# A minibinder for a TP901-1 family phage major tail protein

Target sequence: MKLKTNYKDALFDGARKYRITANADGTSGIADETVYTQEGDLFGANDINATNEAVNKLGNRRILKLTAAGWSGSYPFTQTVDAAGITVADDIKVIGVYVPANATLEQVKAWNKAAGYLMCNPDGVADGKITFKAYKKPAVDFQILTEGA

Starting binder sequence: SELLDYFSEDADDDDYEAFAAYLKARLLQKMSLDEVDKIEKEFFRIVESGDDAAFEEFLRYVERLL

Structure prediction before any mutation:
Amino acid sequence: MKLKTNYKDALFDGARKYRITANADGTSGIADETVYTQEGDLFGANDINATNEAVNKLGNRRILKLTAAGWSGSYPFTQTVDAAGITVADDIKVIGVYVPANATLEQVKAWNKAAGYLMCNPDGVADGKITFKAYKKPAVDFQILTEGA
Amino acid sequence: SELLDYFSEDADDDDYEAFAAYLKARLLQKMSLDEVDKIEKEFFRIVESGDDAAFEEFLRYVERLL
């Protein structure tokens, strides 16, 4: 996620200056005659929409399935999964194992052990795909919760 | 009780985390997320306190909820 962080204000020496003129229709025109030393950046709908979109993504969660059979043959073991709508600009965090309501304690222990083999946050994000790394091959299928896109 | 038996052996951090995740999934079928979140926070507070009597009392309480 990459947002503009260097917006600049308009700067001017002295006072703001305006010229007011009467229009024939009874309205007034106002001309800004201030002498600026720095042109300020514009901030408009595109800027606030980009910020709001990024903020909405921060709380977005996914359930992704990792399969025991899907890991590569050598360290670091990798598995790539489909994640529709994800982009290379997204920052994904694993927040835990997804536990369905009918899970047994033994299943939850096994899933937590498998998820414990995952290395760091996923760092192989491509459009529509996420690649996970593991330092040991998980022995079971399990589902994880991700956050951030 | 089944929950007391689960913790009758040497429990480690993995056992506490697995139980918290198990408990959350089951209680969400019966109550609001806010209520479940409070119970989960109380569980970890009691675990971190090292108070065995409070821990046993907590397990008996949640066993009635399940």

The target is a TP901-1 family phage major tail protein from Eubacteriales, possibly just one domain of it, and the binder has 66 residues. The site on the target spans strand residues R61, I95, V97, L145 and E147, a loop from Y98 to A103, and a helical stretch bearing L105, E106, V108, K109 and N112.

All structures and effects on binding here are computed, not measured. Each trial mutates the running best and is compared with it. The starting design, which the prediction cannot place reliably on the target, is the first running best.

## Trial 1: Y22F+A25S

With Y22F+A25S, the binder's predicted affinity for the target falls. These mutations remove one hydroxyl from the binder's first helix and add another. Neither design settles into a dependable position, so contacts cannot explain the loss. Both mutations are dropped.

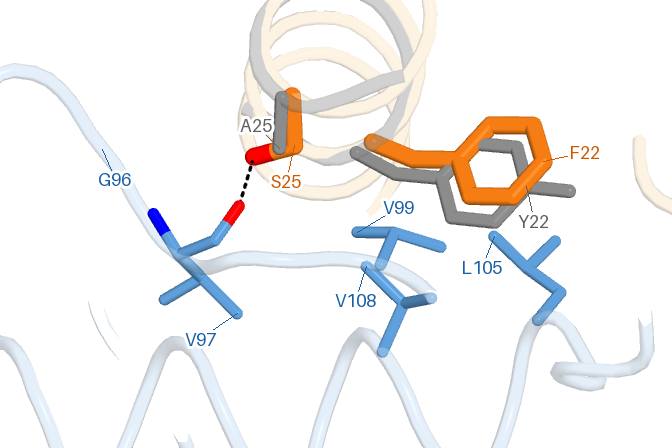
Y22F+A25S near target V97, V99, L105 and V108, with the old binder overlaid on the new pose, old side chains in gray, new ones in orange and target residues in blue. Throughout, dashed lines are the polar contacts of just the one model drawn; some don't hold up in repeat predictions, and the text doesn't count them.

## Trial 2: A25L

The expectation is that A25L weakens binding. Leucine adds hydrophobic bulk to the first helix, but the binder's placement remains uncertain and offers no structural explanation. The starting design stays the running best.

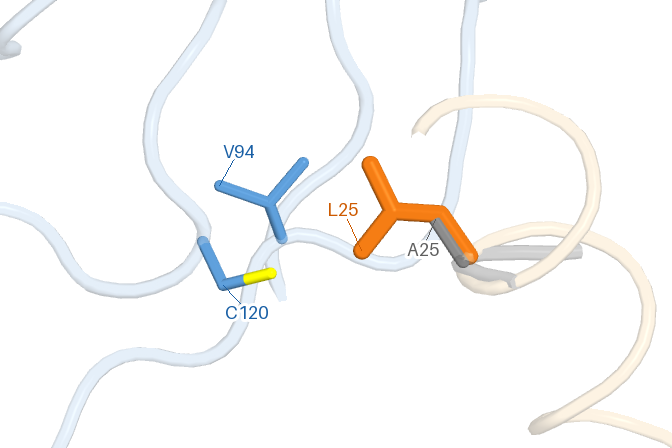
A25L near target V94 and C120, with the old binder overlaid on the new pose.

## Trial 3: A25S+F44Y

The complex with the A25S+F44Y binder is predicted to be tighter than with the running best. A well-defined pose appears, in which binder S25 rests against target Y98 and V99 and hydrogen bonds to the V99 backbone. Serine seems suited to a close approach, being small yet able to bond with exposed main chain.

Binder Y44, in the second helix, has no consistent target contact. Still, serine cannot take sole credit, since it was also present in trial 1. Both mutations are carried forward.

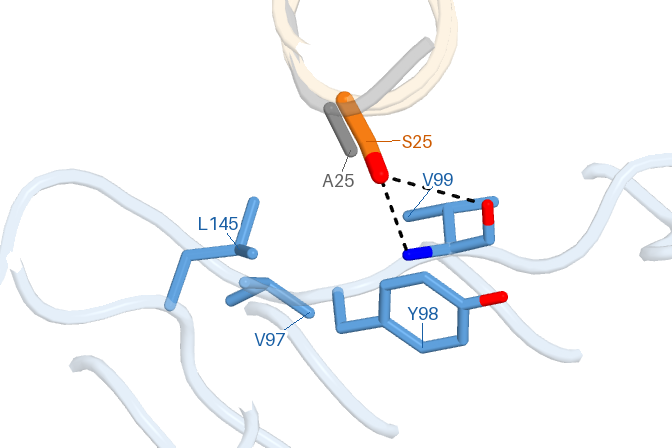
A25S beside target V97, Y98, V99 and L145, with the old binder overlaid on the new pose.

## Trial 4: E17Q+Y22W

Introducing E17Q+Y22W into the binder lowers its predicted affinity. In the running best, binder E17 has a backbone hydrogen bond to target N112, and binder Y22 lies against target V99 and A101. The variant has no reliable placement. Glutamine could in principle keep a backbone bond, which makes the larger tryptophan ring the likelier, though unisolated, cause. Neither is kept.

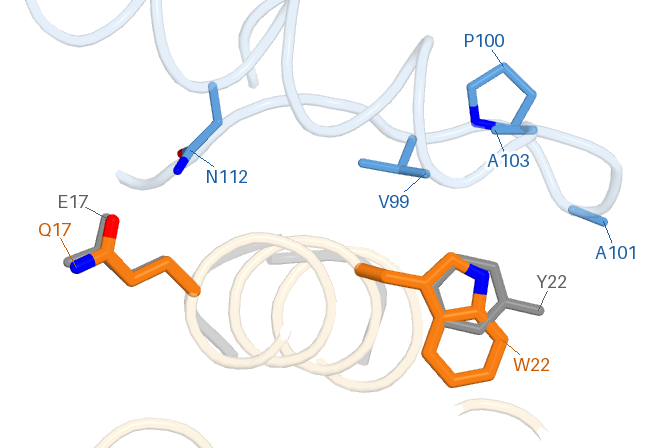
E17Q+Y22W with target V99, P100, A101, A103 and N112.

## Trial 5: D5A+K41A

The D5A+K41A variant's predicted affinity appears about the same as that of the running best. Binder position 5 is in a loop and position 41 in the second helix, and neither holds a lasting target contact before or after. Removing these charges probably matters little for that reason. The running best is unchanged.

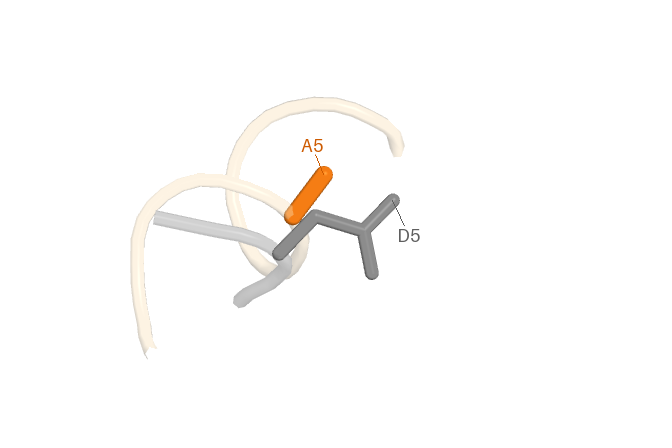
D5A, with no target residue close enough to be drawn.

## Trial 6: L28R

Bottom line on L28R: much poorer predicted binding. Binder L28, late in the first helix, leans on target I95 while its backbone hydrogen bonds to target R61. With arginine, the defined pose is lost. The likely cost is giving up a good hydrophobic fit to I95, perhaps compounded by a positive charge near R61. Leucine stays.

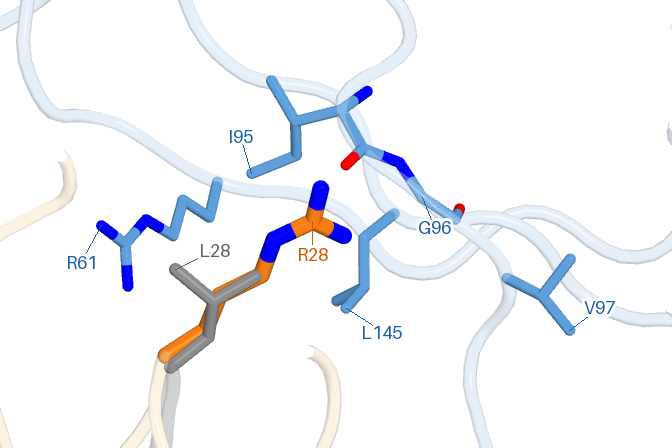
L28R near target R61, I95, V97 and L145, with the variant overlaid on the earlier pose.

## Trial 7: K24L+S25I

With K24L+S25I, predicted affinity falls sharply. Binder K24 hydrogen bonds to the backbone of target I95, and binder S25 to that of target V99. Neither replacement side chain can form such a bond, and branched isoleucine may also crowd target Y98 and V99. The binder no longer docks convincingly, though the loss cannot be divided between the mutations. Both are dropped.

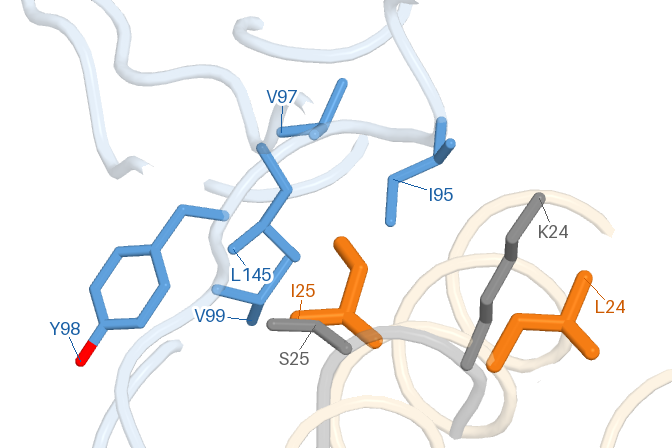
K24L+S25I near target I95, V97, Y98 and V99, with the variant overlaid on the earlier pose.

## Trial 8: D15E+L28D

D15E+L28D is expected to weaken binding greatly. Binder D15 forms a salt bridge with target K109, and glutamate preserves the charge while extending its reach. L28D is the harsher change, putting a short, charged group where leucine covered target I95. That may be why the pose becomes uncertain, although D15E could contribute. Neither is kept.

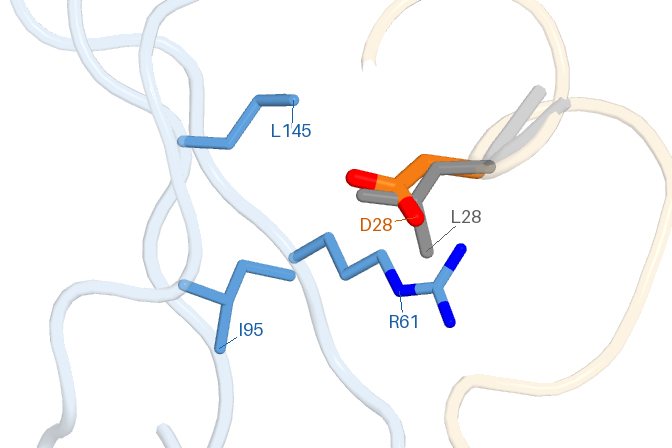
L28D near target R61, I95 and L145, with the variant overlaid on the earlier pose.

## Trial 9: R26E

The modelled complex with the R26E binder is much looser than with the running best. Binder R26 lies against A101 in the target's loop, and with glutamate no dependable pose remains. This modest contact does not fully explain so large a loss. Arginine's reach, charge or ability to donate hydrogen bonds may matter, and it is retained.

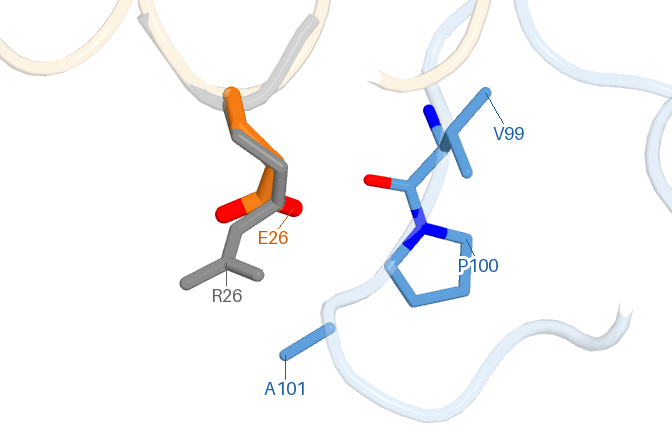
R26E near target V99, P100 and A101, with the variant overlaid on the earlier pose.

## Trial 10: D14Q+Y22W

Introducing D14Q+Y22W lowers predicted affinity by a wide margin. Binder D14 only grazes target K109, whereas binder Y22 sits against target V99 and A101. As in trial 4, tryptophan at 22 accompanies the loss of a defined pose, suggesting a poor fit against this loop. Removing an acid near K109 may add to the penalty. Both mutations are dropped.

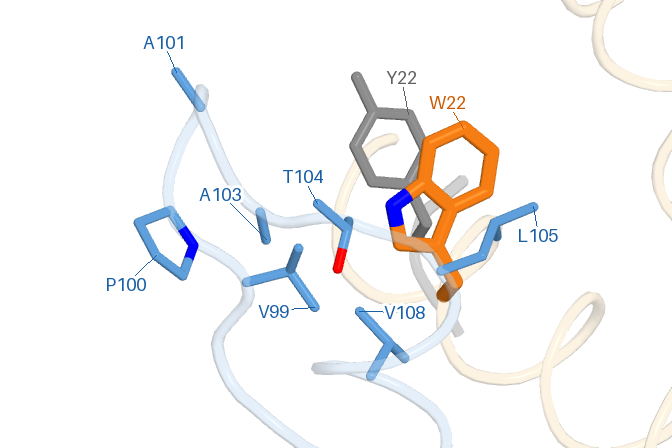
Y22W among target V99, P100, A101, L105 and V108.

## Trial 11: A21T

The A21T variant's predicted affinity appears higher than that of the running best. Binder A21 only just reaches target V99, V108 and N112. Threonine fits against target V97, V108 and N112 and hydrogen bonds to N112. Its methyl group plausibly fills space by the valines while its hydroxyl serves the asparagine. As a lone mutation, A21T earns the credit and is carried forward.

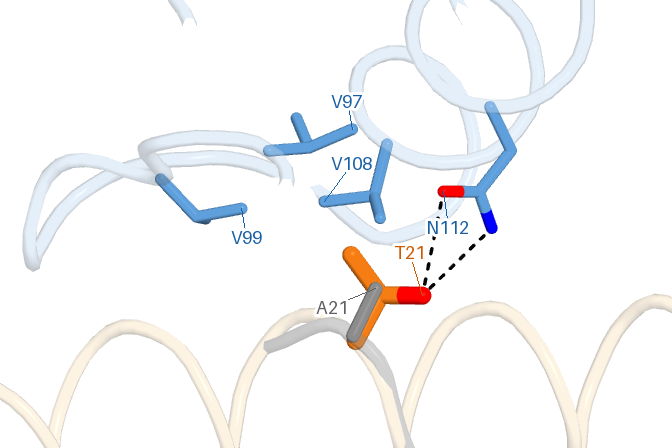
A21T with target V97, V99, V108 and N112.

## Trial 12: Y6K+D14E

Bottom line on Y6K+D14E: improved predicted binding. In the binder's opening loop, K6 keeps tyrosine's contact with target L105 and adds hydrogen bonds to the backbone of target A101 and A103, a natural role for a long chain ending in an amine. Binder position 14 lies against target K109 with either acid.

Binder F7 also gains contact with target L105, while binder T21 loses target V97 and binder K24 loses its bond to target I95. The lysine's new bonds are a plausible but unisolated source of the gain. Both mutations are carried forward.

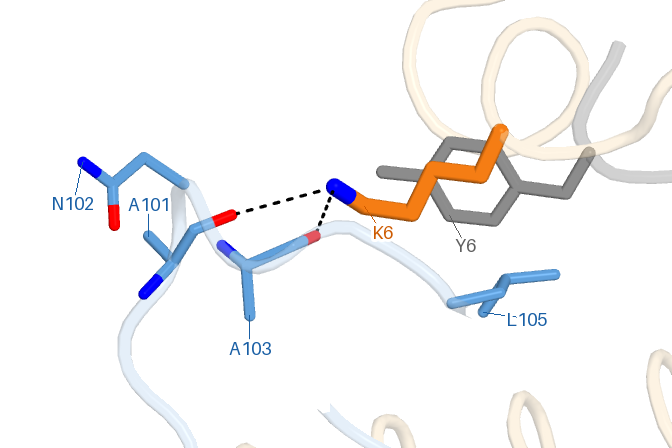
Y6K with target A101, N102, A103 and L105.

## Trial 13: F7L+Q29E

With F7L+Q29E, predicted affinity rises. Both positions actually loosen their contacts: binder L7 only brushes target L105, and binder E29 only brushes target Y98. Elsewhere, binder D15 gains contact with target K109, and the T21 contact with V97 and K24 bond to I95 return.

Meanwhile, binder K6 and A18 lose contact with target L105, and binder S25 loses a bond to the target V97 backbone. The first helix may be seating better, but the contacts give no clear cause. Both mutations are carried forward.

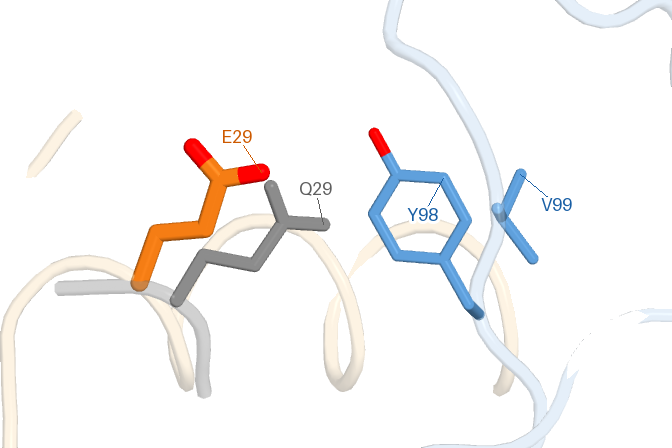
Q29E beside target Y98 and V99.

## Trial 14: R26L+E29Q

R26L+E29Q is expected to weaken binding. In the running best, binder R26 hydrogen bonds to the target V99 backbone and lies along target P100 and A101. Leucine holds none of these contacts, while binder Q29 merely skims target Y98 and V99. Binder A18 regains target L105, but this apparently fails to offset the loss of arginine's grip on the loop. Neither mutation is kept.

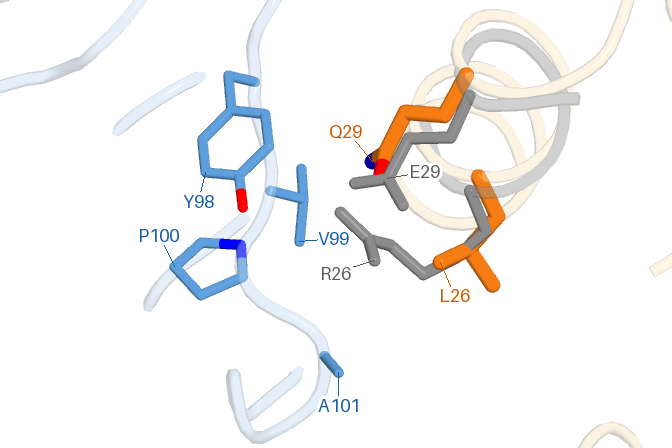
R26L+E29Q with target Y98, V99, P100 and A101.

## Trial 15: L28Q

The complex with the L28Q binder is predicted to be far looser than with the running best. The backbone bond to target R61 survives, but the side chain leaves target I95 for L145. Binder K24 also loses its bond to I95, while binder S25 gains one to the target V97 backbone. Since even an uncharged replacement is costly, leucine's fit to I95 seems to be what matters. L28Q is dropped.

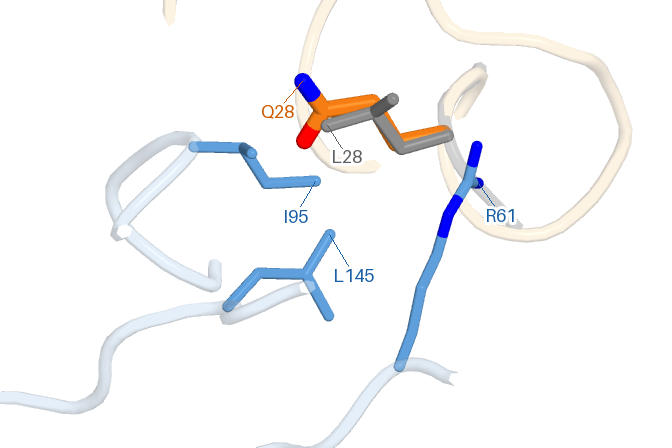
L28Q with target R61, I95 and L145.

## Trial 16: S25G+R26L

Introducing S25G+R26L greatly lowers predicted affinity. Both binder positions lose their hydrogen bonds to the target V99 backbone. Binder G25 has only glancing contact with target V97 and V99, and binder L26 retains just target A101. Binder Y22 trades A101 for target V108, and binder D15 loses its close fit against target K109.

The drop exceeds that in trial 14, which shares R26L, hinting that smallness alone is insufficient at 25. Glycine may also destabilize the helix. Neither mutation is kept.

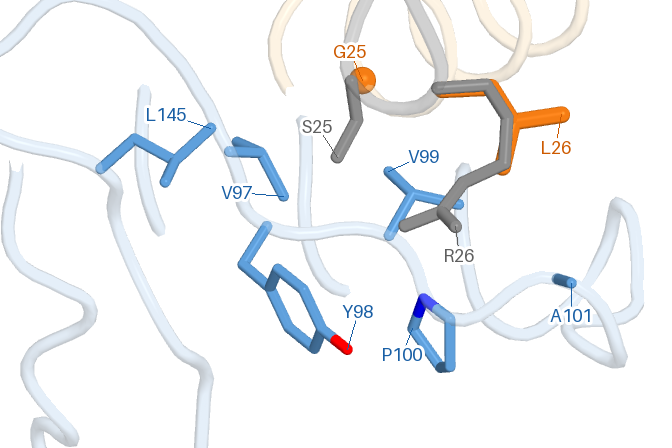
S25G+R26L with target V97, Y98, V99, P100 and A101.

## Trial 17: E14W+L28Y

The E14W+L28Y variant's predicted affinity appears far lower than that of the running best. Binder W14 gives up glutamate's contact with target K109. Binder Y28 keeps the backbone bond to target R61 and touches both I95 and L145, and binder L33 reaches target E147, yet binder K24 loses its bond to I95. The larger ring may displace the helix, though the lost acid could also be responsible. Both are dropped.

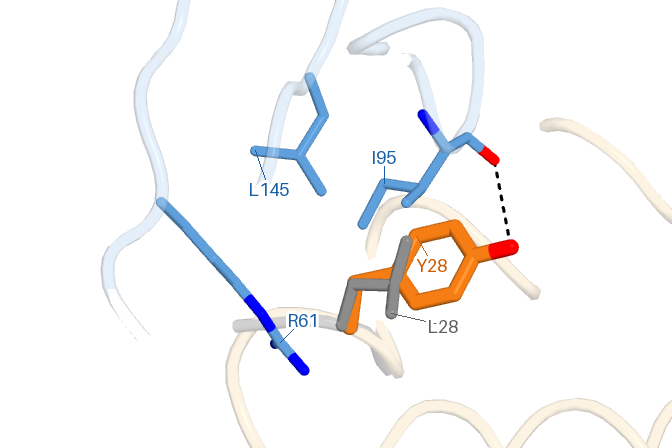
L28Y with target R61, I95 and L145.

## Trial 18: E17L+L28E

Bottom line on E17L+L28E: poorer predicted binding. Binder position 17 is only marginally in contact with target N112 either way. Binder E28, like glutamine, keeps the backbone bond to target R61 but trades I95 for L145.

The penalty is milder than with L28Q. Binder E29 gains a hydrogen bond to target Y98, binder L33 gains contact with R61, and the new acid may be attracted to that arginine. Any of these, or E17L, could soften the loss. Neither mutation is kept.

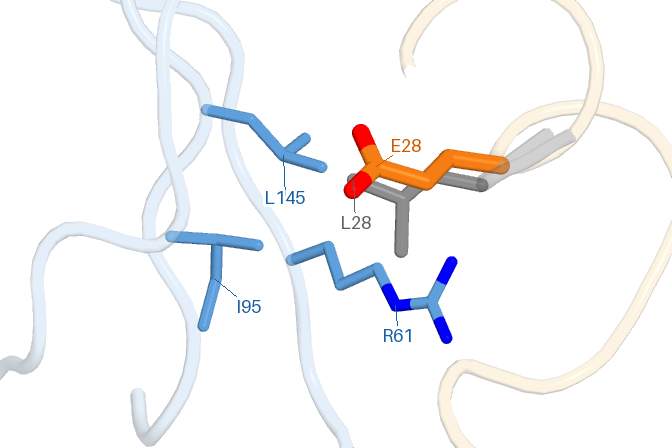
L28E with target R61, I95 and L145.

## Trial 19: S32E

With S32E, predicted affinity stays about where it was. Binder position 32, in the loop between the helices, only grazes target R61 as either serine or glutamate. No salt bridge appears, so an opposite charge nearby seems insufficient by itself. The running best is unchanged.

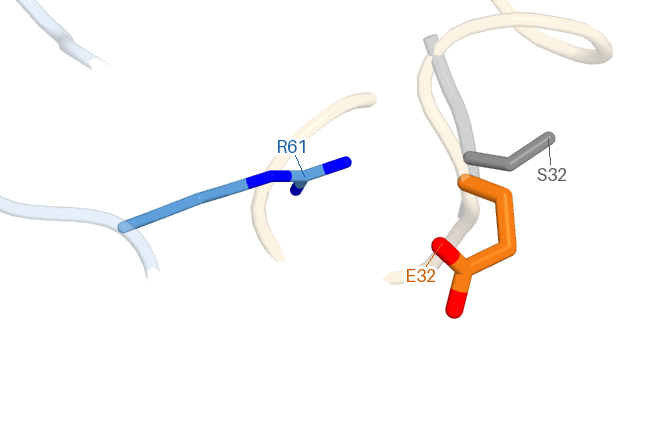
S32E beside target R61.

## The resulting design

The overall best is the design from trial 13, carrying Y6K+F7L+D14E+A21T+A25S+Q29E+F44Y. It has a confidently modelled interface and is predicted to bind far better than the start.

Final binder sequence: SELLDKLSEDADDEDYEAFATYLKSRLLEKMSLDEVDKIEKEFYRIVESGDDAAFEEFLRYVERLL

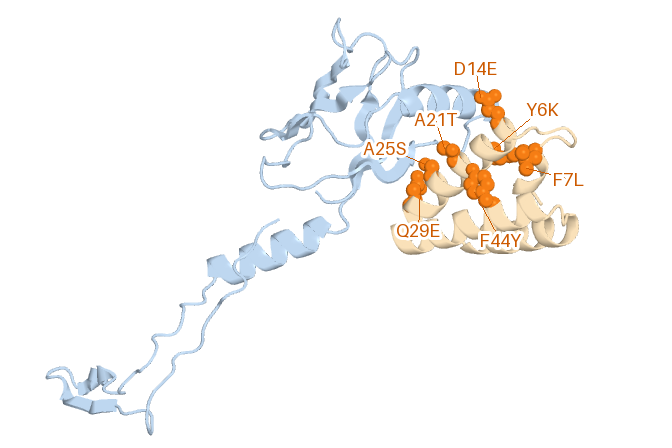
The whole final complex, with the target in pale blue, the binder in pale orange and side chains that differ from the start as orange spheres.

## What this target wants from a binder

The predictions favor a helix laid across the target's strand, loop and helical stretch, with binder positions 21 to 28 at its center. Threonine at 21 fits target V97 and V108 and bonds to N112, and is the only gain traced to a single mutation. Small, polar serine at 25 and long, basic arginine at 26 both bond to the target V99 backbone. Tyrosine at 22 covers target V99 and A101 and bonds to the A101 backbone, while lysine at 24 bonds to the backbone of target I95.

At one end, the predictions favor leucine at 28 against target I95, joined by binder L33, with the backbones of binder L28 and M31 bonding to target R61. At the other, binder E14 and D15 meet target K109, with D15 forming a salt bridge despite lying near the like charge of target E106. Binder A18 lies against target V108 and K109, and binder F19 against target L105; neither was mutated. K6, L7, E29 and Y44 each arrived in a paired change and are not prominent in the final interface, so their individual value is uncertain.

The predictions argue against replacing L28 with charged, polar or aromatic residues, and against glutamate or leucine at 26. They also disfavor bulky hydrophobes or glycine at 25 and tryptophan or phenylalanine at 22, though mostly on evidence from paired mutations. The changes tried at binder positions 5, 32 and 41 make little predicted difference.